Nanobody substitutions at the interface with tRNA-splicing ligase RtcB

The target was tRNA-splicing ligase RtcB, modelled with this sequence: MQNENIPKDIKKINEVTWEIPTSYKEGMNVPARIIATEKLLNQMDKGVFDQVTNVACLPGIVRHAYCMPDGH

The starting nanobody, numbered sequentially along the chain, was: QVQLQESGGGLVQAGGSLRLSCAASGSNISNAIYGWYRQAPGKEREFVAAIILYNFTVYADSVKGRFTISRDNAKNTVYLQMNSLKPEDTAVYYCAVYDYGKKRFGYWGQGTQVTVSS

A model of the two together, with the target as the first chain:
Amino acid sequence: MQNENIPKDIKKINEVTWEIPTSYKEGMNVPARIIATEKLLNQMDKGVFDQVTNVACLPGIVRHAYCMPDGH
Amino acid sequence: QVQLQESGGGLVQAGGSLRLSCAASGSNISNAIYGWYRQAPGKEREFVAAIILYNFTVYADSVKGRFTISRDNAKNTVYLQMNSLKPEDTAVYYCAVYDYGKKRFGYWGQGTQVTVSS
């Protein structure tokens, strides 16, 4: 992957699903999953990774915080 | 410093659709993380959806594919489009803004009632 903003320990779940483990940020209650092609993931700003993992820290998020681009 | 006002709630039959709106005003709202939560009687407040920077979205599993969060930055308004509604979606729906100092949603609207009849 060519994007230095991508968490180093990100896991590829499938061709359009990437998982940031709870070890990435203190307080994450669930892993964060990003729905994106590798091309799109390589274009993402650091802010996206910071904010999705902030959402994963929220109480009441169950199993995964799924982040996906607006389809429109 | 942040005020939120929900609207668009009501009574709808199962399988139906409803769109909630959340008008935001105050400081530092243009790059805010917005969320929707809901609370049914006797239950804890439950995460529904969030919209973050560049309009990326996060959904609870129970609403994924049926609900869509979006925002209109020109109107400082966040929407929750709810499709294929089920009786278990019955709740008071709250709009919220994340408070970075508290590391949680810290600004809340008054809520709008959604009732889905079978």
């Amino acid at each position: 992957m060519q994007n230095e903003n991508i968490p180093k320990d990100i896991k590829k779940i499938n061709e359009v699903t990437w998982e940031i483990p709870t070890s990435y940020k203190e307080g994450m209650n669930v892993p964060a999953r990003i729905i994106a092609t590798e091309k799109l993931l390589n274009q993402m700003d650091k802010g996206v990774f910071d904010q999705v993992t902030n959402v994963a820290c929220l109480p009441g998020i169950v199993r995964h915080a799924y982040c996906m681009p607006d389809g429109h | 410093q942040v005020q939120l006002q929900e609207s668009g709630g009501g009574l709808v039959q199962a399988g139906g659709s409803l769109r909630l709106s959340c008008a935001a005003s105050g400081s530092n709202i243009s790059n805010a993380i917005y969320g929707w939560y809901r609370q049914a009687p006797g239950k804890e407040r439950e995460f529904v959806a969030a919209i973050i920077l560049y309009n990326f979205t996060v959904y609870a599993d129970s609403v994924k594919g049926r609900f869509t969060i979006s925002r209109d930055n020109a109107k400082n308004t966040v929407y929750l489009q709810m499709n294929s509604l089920k009786p278990e979606d019955t709740a008071v729906y709250y709009c919220a803004v994340y408070d970075y100092g508290k590391k949680r949603f810290g600004y809340w609207g008054q809520g709008t009632q959604v009732t889905v009849s079978s």

All structures and binding changes here came from computational prediction, and none was measured.

1. Tyr100Asp, in CDR3, was predicted to stabilize the complex and gave the new parent sequence. The tyrosine had hydrogen-bonded to Gln51 on the target's helix, whereas the aspartate only grazed the target's Asn54. Meanwhile, binder Ile33 gained contact with target Val55. Removing the bulky ring may have let CDR1 settle against the helix, outweighing the lost bond.

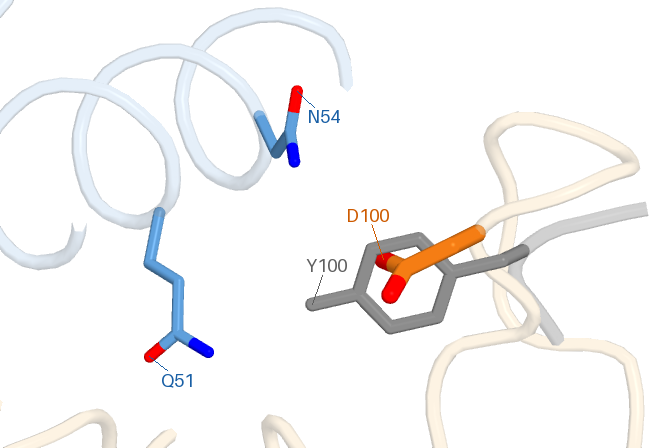
Tyr100Asp near Gln51 and Asn54, with the old side chain gray, the new one orange and the target's residues blue. Each close-up shows one of several predicted models, with close polar atoms joined by dashes; the discussion ignores those that don't recur across predictions.

2. Ile33Val in CDR1, with Val58Ile and Tyr59Leu in CDR2, had a stabilizing effect in the prediction, and this design became the parent sequence. Val33 kept target Gln51 but lost Val55. Ile58 met the same target residues as the valine had, Val55 and the Ala65–Cys67 strand, while Leu59 gave up the tyrosine's contact with Met68 and brushed Tyr66. The larger Ile58 perhaps filled the space between helix and strand better, though its contribution was not separated here.

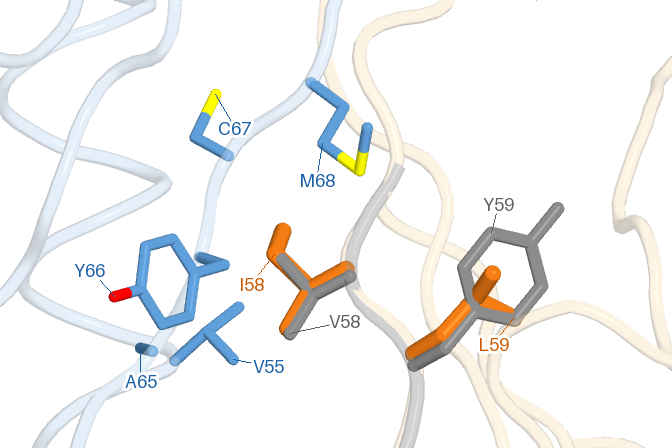
Val58Ile and Tyr59Leu with target Val55 and Ala65 through Met68.

3. Tyr54Asn in CDR2, plus Tyr98Phe and Phe105Tyr in CDR3, was predicted to destabilize the complex severely. In the parent sequence, Tyr54 hydrogen-bonded to target Asp45 and lay against Val48, while Tyr98 touched target Asn54 and Phe105 touched Leu58. The design could not be docked reliably. Asparagine may have been too short to replace the ring at 54, but the CDR3 substitutions could also have mattered.

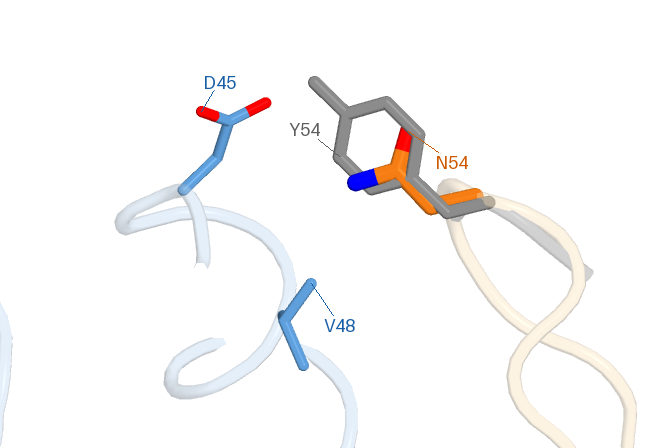
Tyr54Asn with target Asp45 and Val48.

4. Tyr54Arg alone brought a large predicted destabilization. Arginine might have paired with the target's acidic Asp45, but it only skimmed Gln43, Met44, Asp45 and Val48. This site seemed to favor tyrosine's combination of a rigid ring for packing and a hydroxyl for hydrogen bonding.

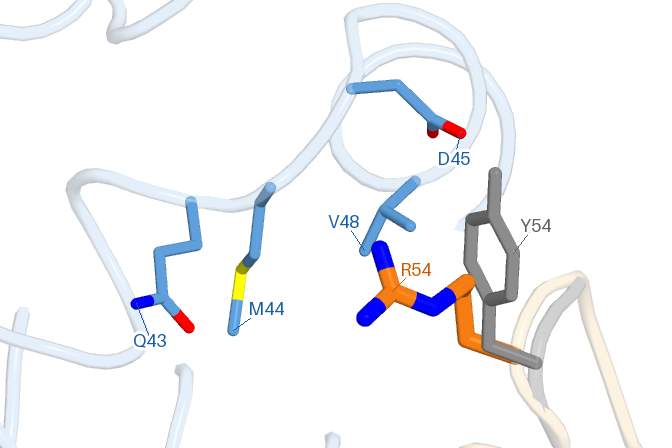
Tyr54Arg beside target Gln43, Met44, Asp45 and Val48.

5. Together, Val33Ala, Leu53Thr in CDR2 and Asp100Pro were expected to destabilize the complex greatly. Ala33 had little of the valine's contact with target Gln51. Thr53 kept the leucine's contact with Gly47 and its backbone hydrogen bond to Gln51, and added packing with Val48 and Gln51. Neither residue at 100 engaged the target consistently. Smaller side chains may have covered the helix less well.

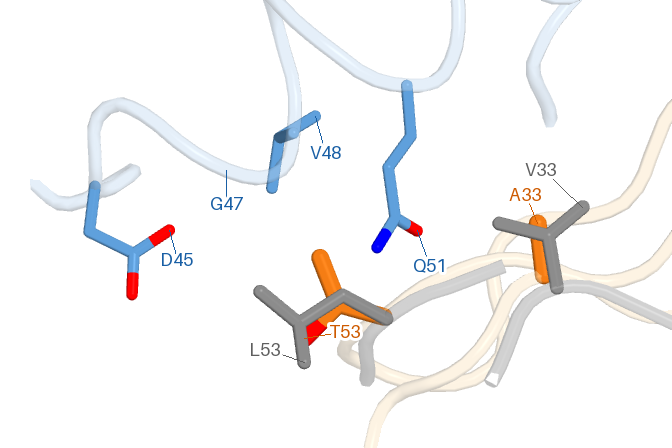
Leu53Thr and Val33Ala with target Asp45, Gly47, Val48 and Gln51.

6. A design with Ala50Asp, Phe56Ser and Ile58Leu, all in CDR2, was predicted to be far less stable in complex than the parent sequence. No trustworthy binding arrangement emerged. Phe56 had covered the target's Met44 and Cys67–Pro69, Ile58 had bridged helix and strand, and Ala50 had just reached target Val55. Losing a ring and placing a charge beside nonpolar surface were both plausible causes.

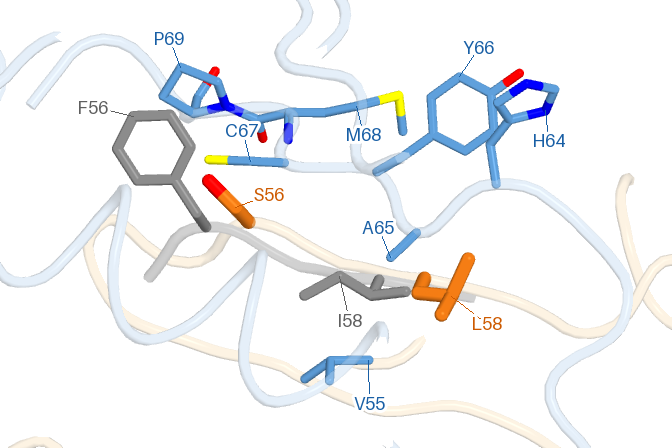
Phe56Ser and Ile58Leu with target Val55 and His64 through Pro69.

7. Ala50Val, Ile52Tyr and Tyr54Arg in CDR2 sharply destabilized the modelled complex, leaving the nanobody's placement uncertain. Ile52 had rested against target Gln51 and Val52, where a tyrosine might have been crowded. However, Tyr54Arg had been costly by itself, so little could be concluded about the other substitutions.

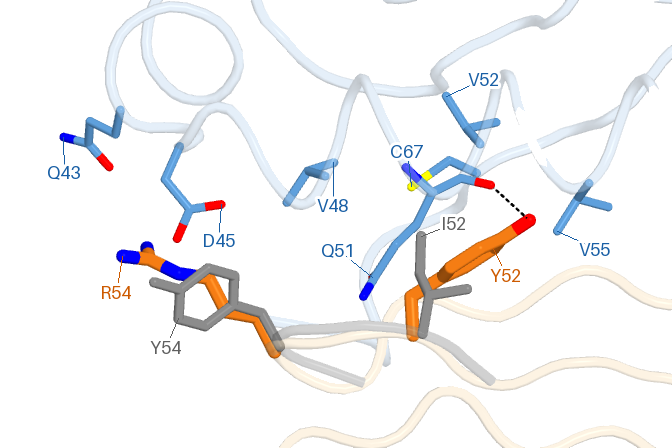
Ile52Tyr and Tyr54Arg with target Asp45, Val48, Gln51 and Val52.

8. For Ile52Val, Tyr54Val and Asp100Ile, the prediction was a major destabilization, without a dependable bound structure. Valine shortened the side chain facing target Gln51 and Val52, and at 54 it could not supply the hydrogen bond to Asp45. Since Asp100 had made no persistent contact, the CDR2 substitutions were the likelier causes.

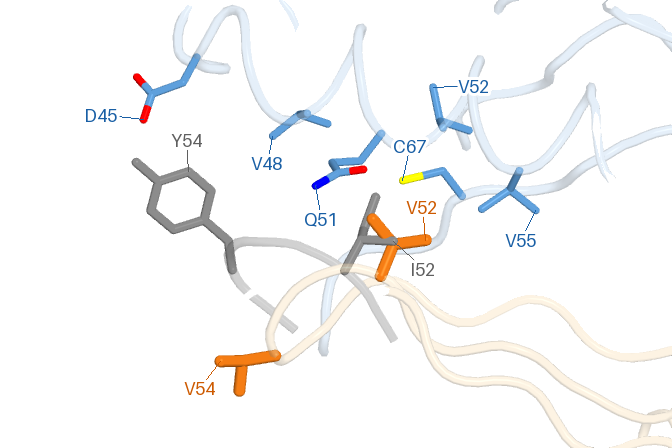
Ile52Val and Tyr54Val with target Asp45, Val48, Gln51 and Val52.

9. Val33Glu was predicted to destabilize the complex strongly. Yet the glutamate retained contact with target Gln51 and added a hydrogen bond to Asn54, and the binder's framework Phe47 gained Val55 and Leu58. These contacts did not explain the loss. One possibility was that partly burying a charge cost more than the hydrogen bond returned.

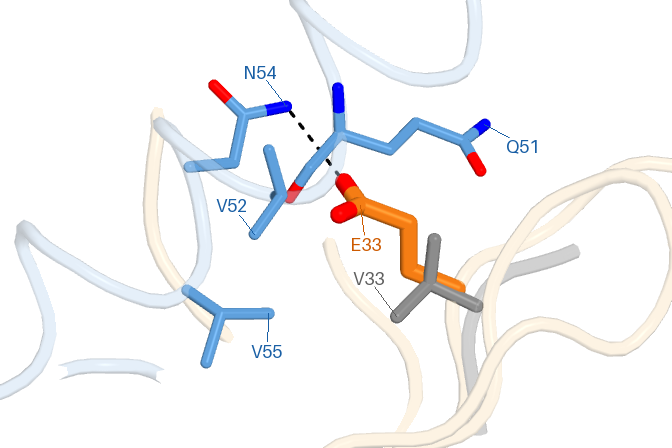
Val33Glu with target Gln51, Val52, Asn54 and Val55.

10. Val33Met, Asn55Gly in CDR2 and Phe105Met jointly stabilized the predicted complex and were carried forward as the parent sequence. Met33 reached target Val55 as well as Gln51, while Gly55 and Met105 largely gave up their predecessors' contacts with target Asp70 and Leu58, respectively. In the binder's framework, Tyr37 gained a hydrogen bond to the backbone of target Pro59, and Phe47 gained Val55 and Leu58. Methionine's uncharged reach and glycine's flexibility may have improved the seating, but no substitution could be credited individually.

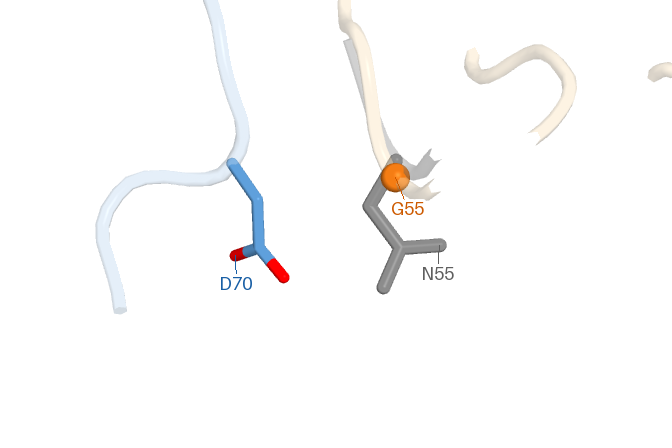
Asn55Gly beside target Asp70.

11. Combining Tyr54Val, Phe56Arg and Ile58Val caused a steep predicted drop in the stability of the complex. Val54 kept target Val48 but lost Asp45. Arg56 hydrogen-bonded to the backbone of target Ile35 and Cys67 but lost the ring's contacts with Met44 and Val48, and Val58 lost Val52 and Cys67. The new polar bonds apparently could not offset the missing hydrophobic packing.

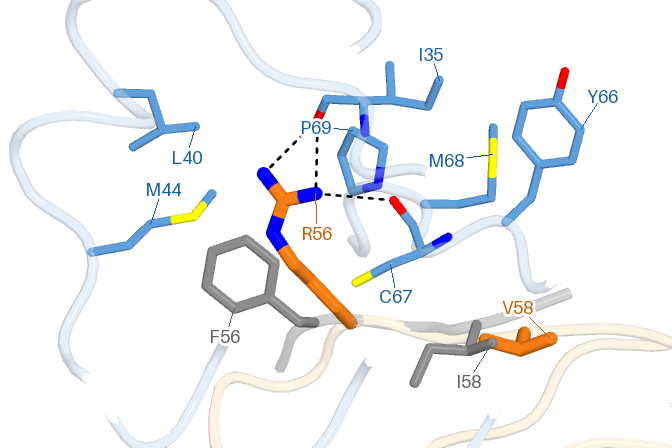
Phe56Arg and Ile58Val with target Ile35, Met44 and Tyr66 through Pro69.

12. Gly55Asn, Thr57Ser in CDR2 and Asp100Tyr were computed to destabilize the complex substantially. Asn55 regained contact with target Asp70, Tyr100 regained its hydrogen bond to Gln51, and Ser57 preserved the backbone pairing with Met68. The contacts offered no explanation, although the design reversed substitutions from earlier favorable designs, including the one isolated at 100.

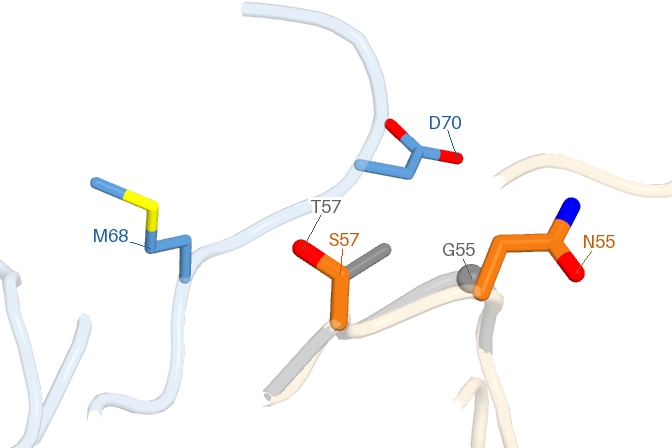
Thr57Ser and Gly55Asn with target Met68 and Asp70.

13. By itself, Leu53Thr was predicted to leave the complex much less stable. Threonine kept the contacts with target Gly47 and Gln51 and added Val48. Farther away, binder Tyr37 lost its bond to target Pro59, and binder Phe47 lost Leu58 and a backbone bond with Gly60. The shorter, β-branched residue may have tilted the framework away from the target.

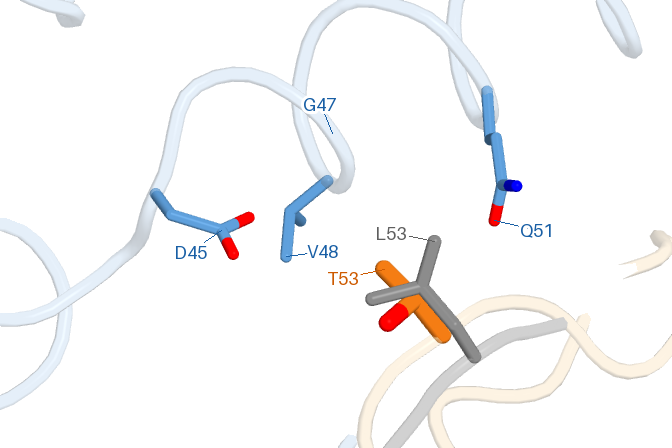
Leu53Thr with target Asp45, Gly47, Val48 and Gln51.

14. With Phe56Val, Thr57Leu and Tyr98Trp, the modelled complex was heavily destabilized and its geometry could not be trusted. Phe56 had spanned target Met44, Val48 and Cys67–Pro69, a surface probably too broad for valine. Thr57's backbone pairing with Met68 and Tyr98's packing with target Asn54 and Leu58 might also have been disturbed.

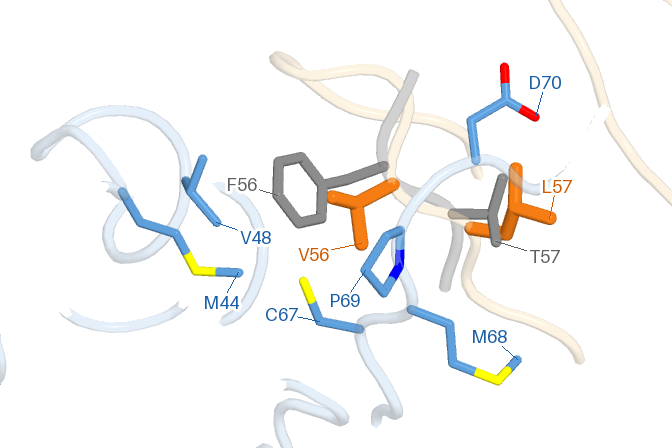
Phe56Val and Thr57Leu with target Met44, Val48 and Cys67 through Asp70.

15. Ile58Val, a return to the starting residue, was strongly destabilizing in the prediction. Valine kept target Val55 and Cys67 and touched Tyr66, but lost Val52 and Ala65. Binder Met33 also lost target Gln51, and Tyr37 lost its bond to Pro59. In this parent sequence, isoleucine's extra carbon seemed important for filling the groove between helix and strand.

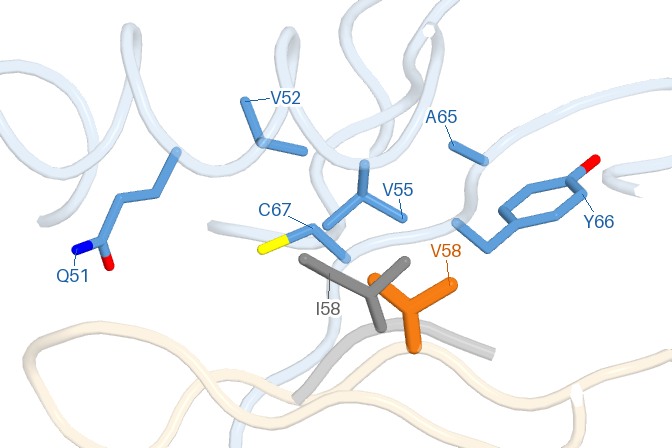
Ile58Val with target Val52, Val55 and Ala65 through Cys67.

16. Ala50Tyr, Leu53Asp and Gly55Leu were predicted to destabilize the complex drastically, and no convincing binding mode was found. Ala50 and Gly55 had only grazed the target, at Val55 and Met68–Asp70 respectively, so larger residues may have lacked room. Asp53 also put a charge where leucine had covered target Gly47 and Gln51.

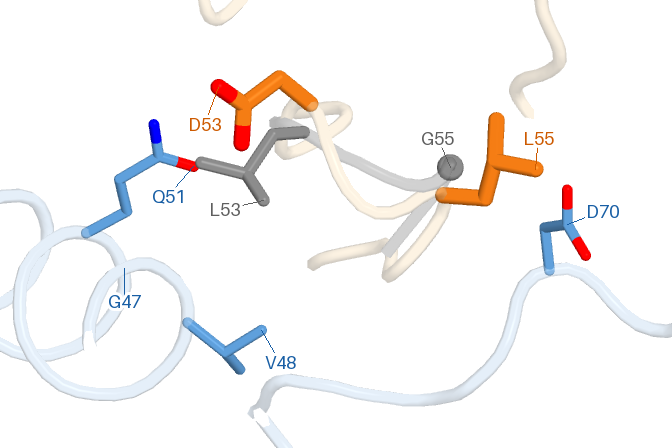
Leu53Asp and Gly55Leu with target Gly47, Val48, Gln51 and Asp70.

17. A large destabilization was predicted for Ala50Ile, Phe56Leu and Thr57Lys. Ile50 pressed against target Val55, and Lys57 added a salt bridge to Asp70 while keeping the backbone pairing with Met68. However, Leu56 lost target Met44, and binder Tyr37 and Phe47 lost contacts with Pro59, Val55 and Leu58. Those losses presumably outweighed the local gains.

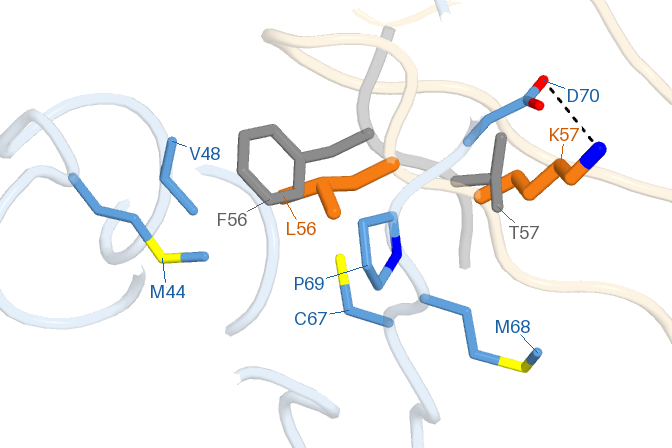
Phe56Leu and Thr57Lys with target Met44, Val48 and Cys67 through Asp70.

18. Leu53Ala, Phe56Leu and Arg104Ser in CDR3 also destabilized the computed complex considerably. Ala53 retained only its backbone bond to target Gln51, and Leu56 lost Met44 and Val48. Ser104, like the arginine, hardly reached target Leu58. Reduced hydrophobic coverage by CDR2 was the likeliest cause.

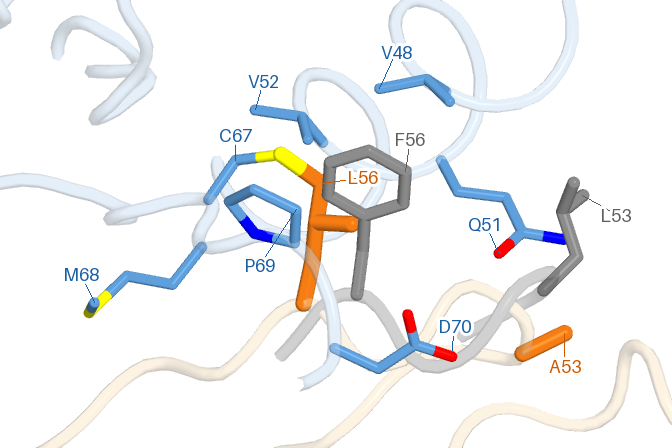
Phe56Leu and Leu53Ala with target Val48, Gln51 and Cys67 through Pro69.

19. Ile52Leu was predicted to destabilize the complex by a wide margin. Leucine kept target Gln51 and added Val52, but binder Tyr37 lost its bond to target Pro59, and Phe47 lost Leu58 and Gly60. As the side chains were isomers, different branching probably shifted how the nanobody sat.

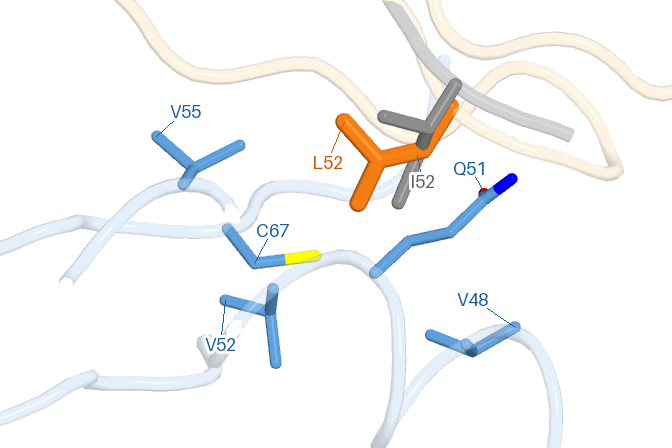
Ile52Leu with target Val48, Gln51, Val52 and Val55.

The best overall was design 10, which combined Ile33Met, Asn55Gly, Val58Ile, Tyr59Leu, Tyr100Asp and Phe105Met. Its confidently modelled complex was predicted to be far more stable than the starting one. Its sequence was: QVQLQESGGGLVQAGGSLRLSCAASGSNISNAMYGWYRQAPGKEREFVAAIILYGFTILADSVKGRFTISRDNAKNTVYLQMNSLKPEDTAVYYCAVYDDGKKRMGYWGQGTQVTVSS

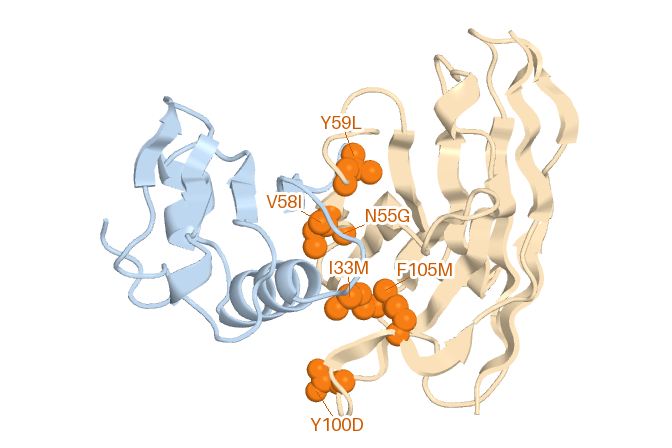
The final complex, with the target pale blue, the binder pale orange and the substituted side chains as orange spheres.

The predictions favored a CDR2 that fitted closely across the target's helix and strand. Single substitutions supported keeping the binder's Tyr54 against target Asp45 and Val48, Ile58 in the hydrophobic groove, and Ile52 and Leu53 along the helix. A large aromatic at 56 also appeared valuable, though it was never changed alone. The backbones of binder Thr57 and Leu59 paired with target Met68 and Tyr66.

Around this core, the predictions favored an uncharged Met33 against target Gln51 and Val55, and aspartate over tyrosine at binder position 100. The framework contributed through Tyr37 and Phe47 at the target's Leu58–Ile61 loop, and through Asp61's salt bridge to target Arg63. The changes to avoid were a negative charge at 33, smaller or differently branched CDR2 anchors and, less certainly, added bulk at 50 or 55. Extra hydrogen bonds or salt bridges did not rescue designs that gave up this predicted fit.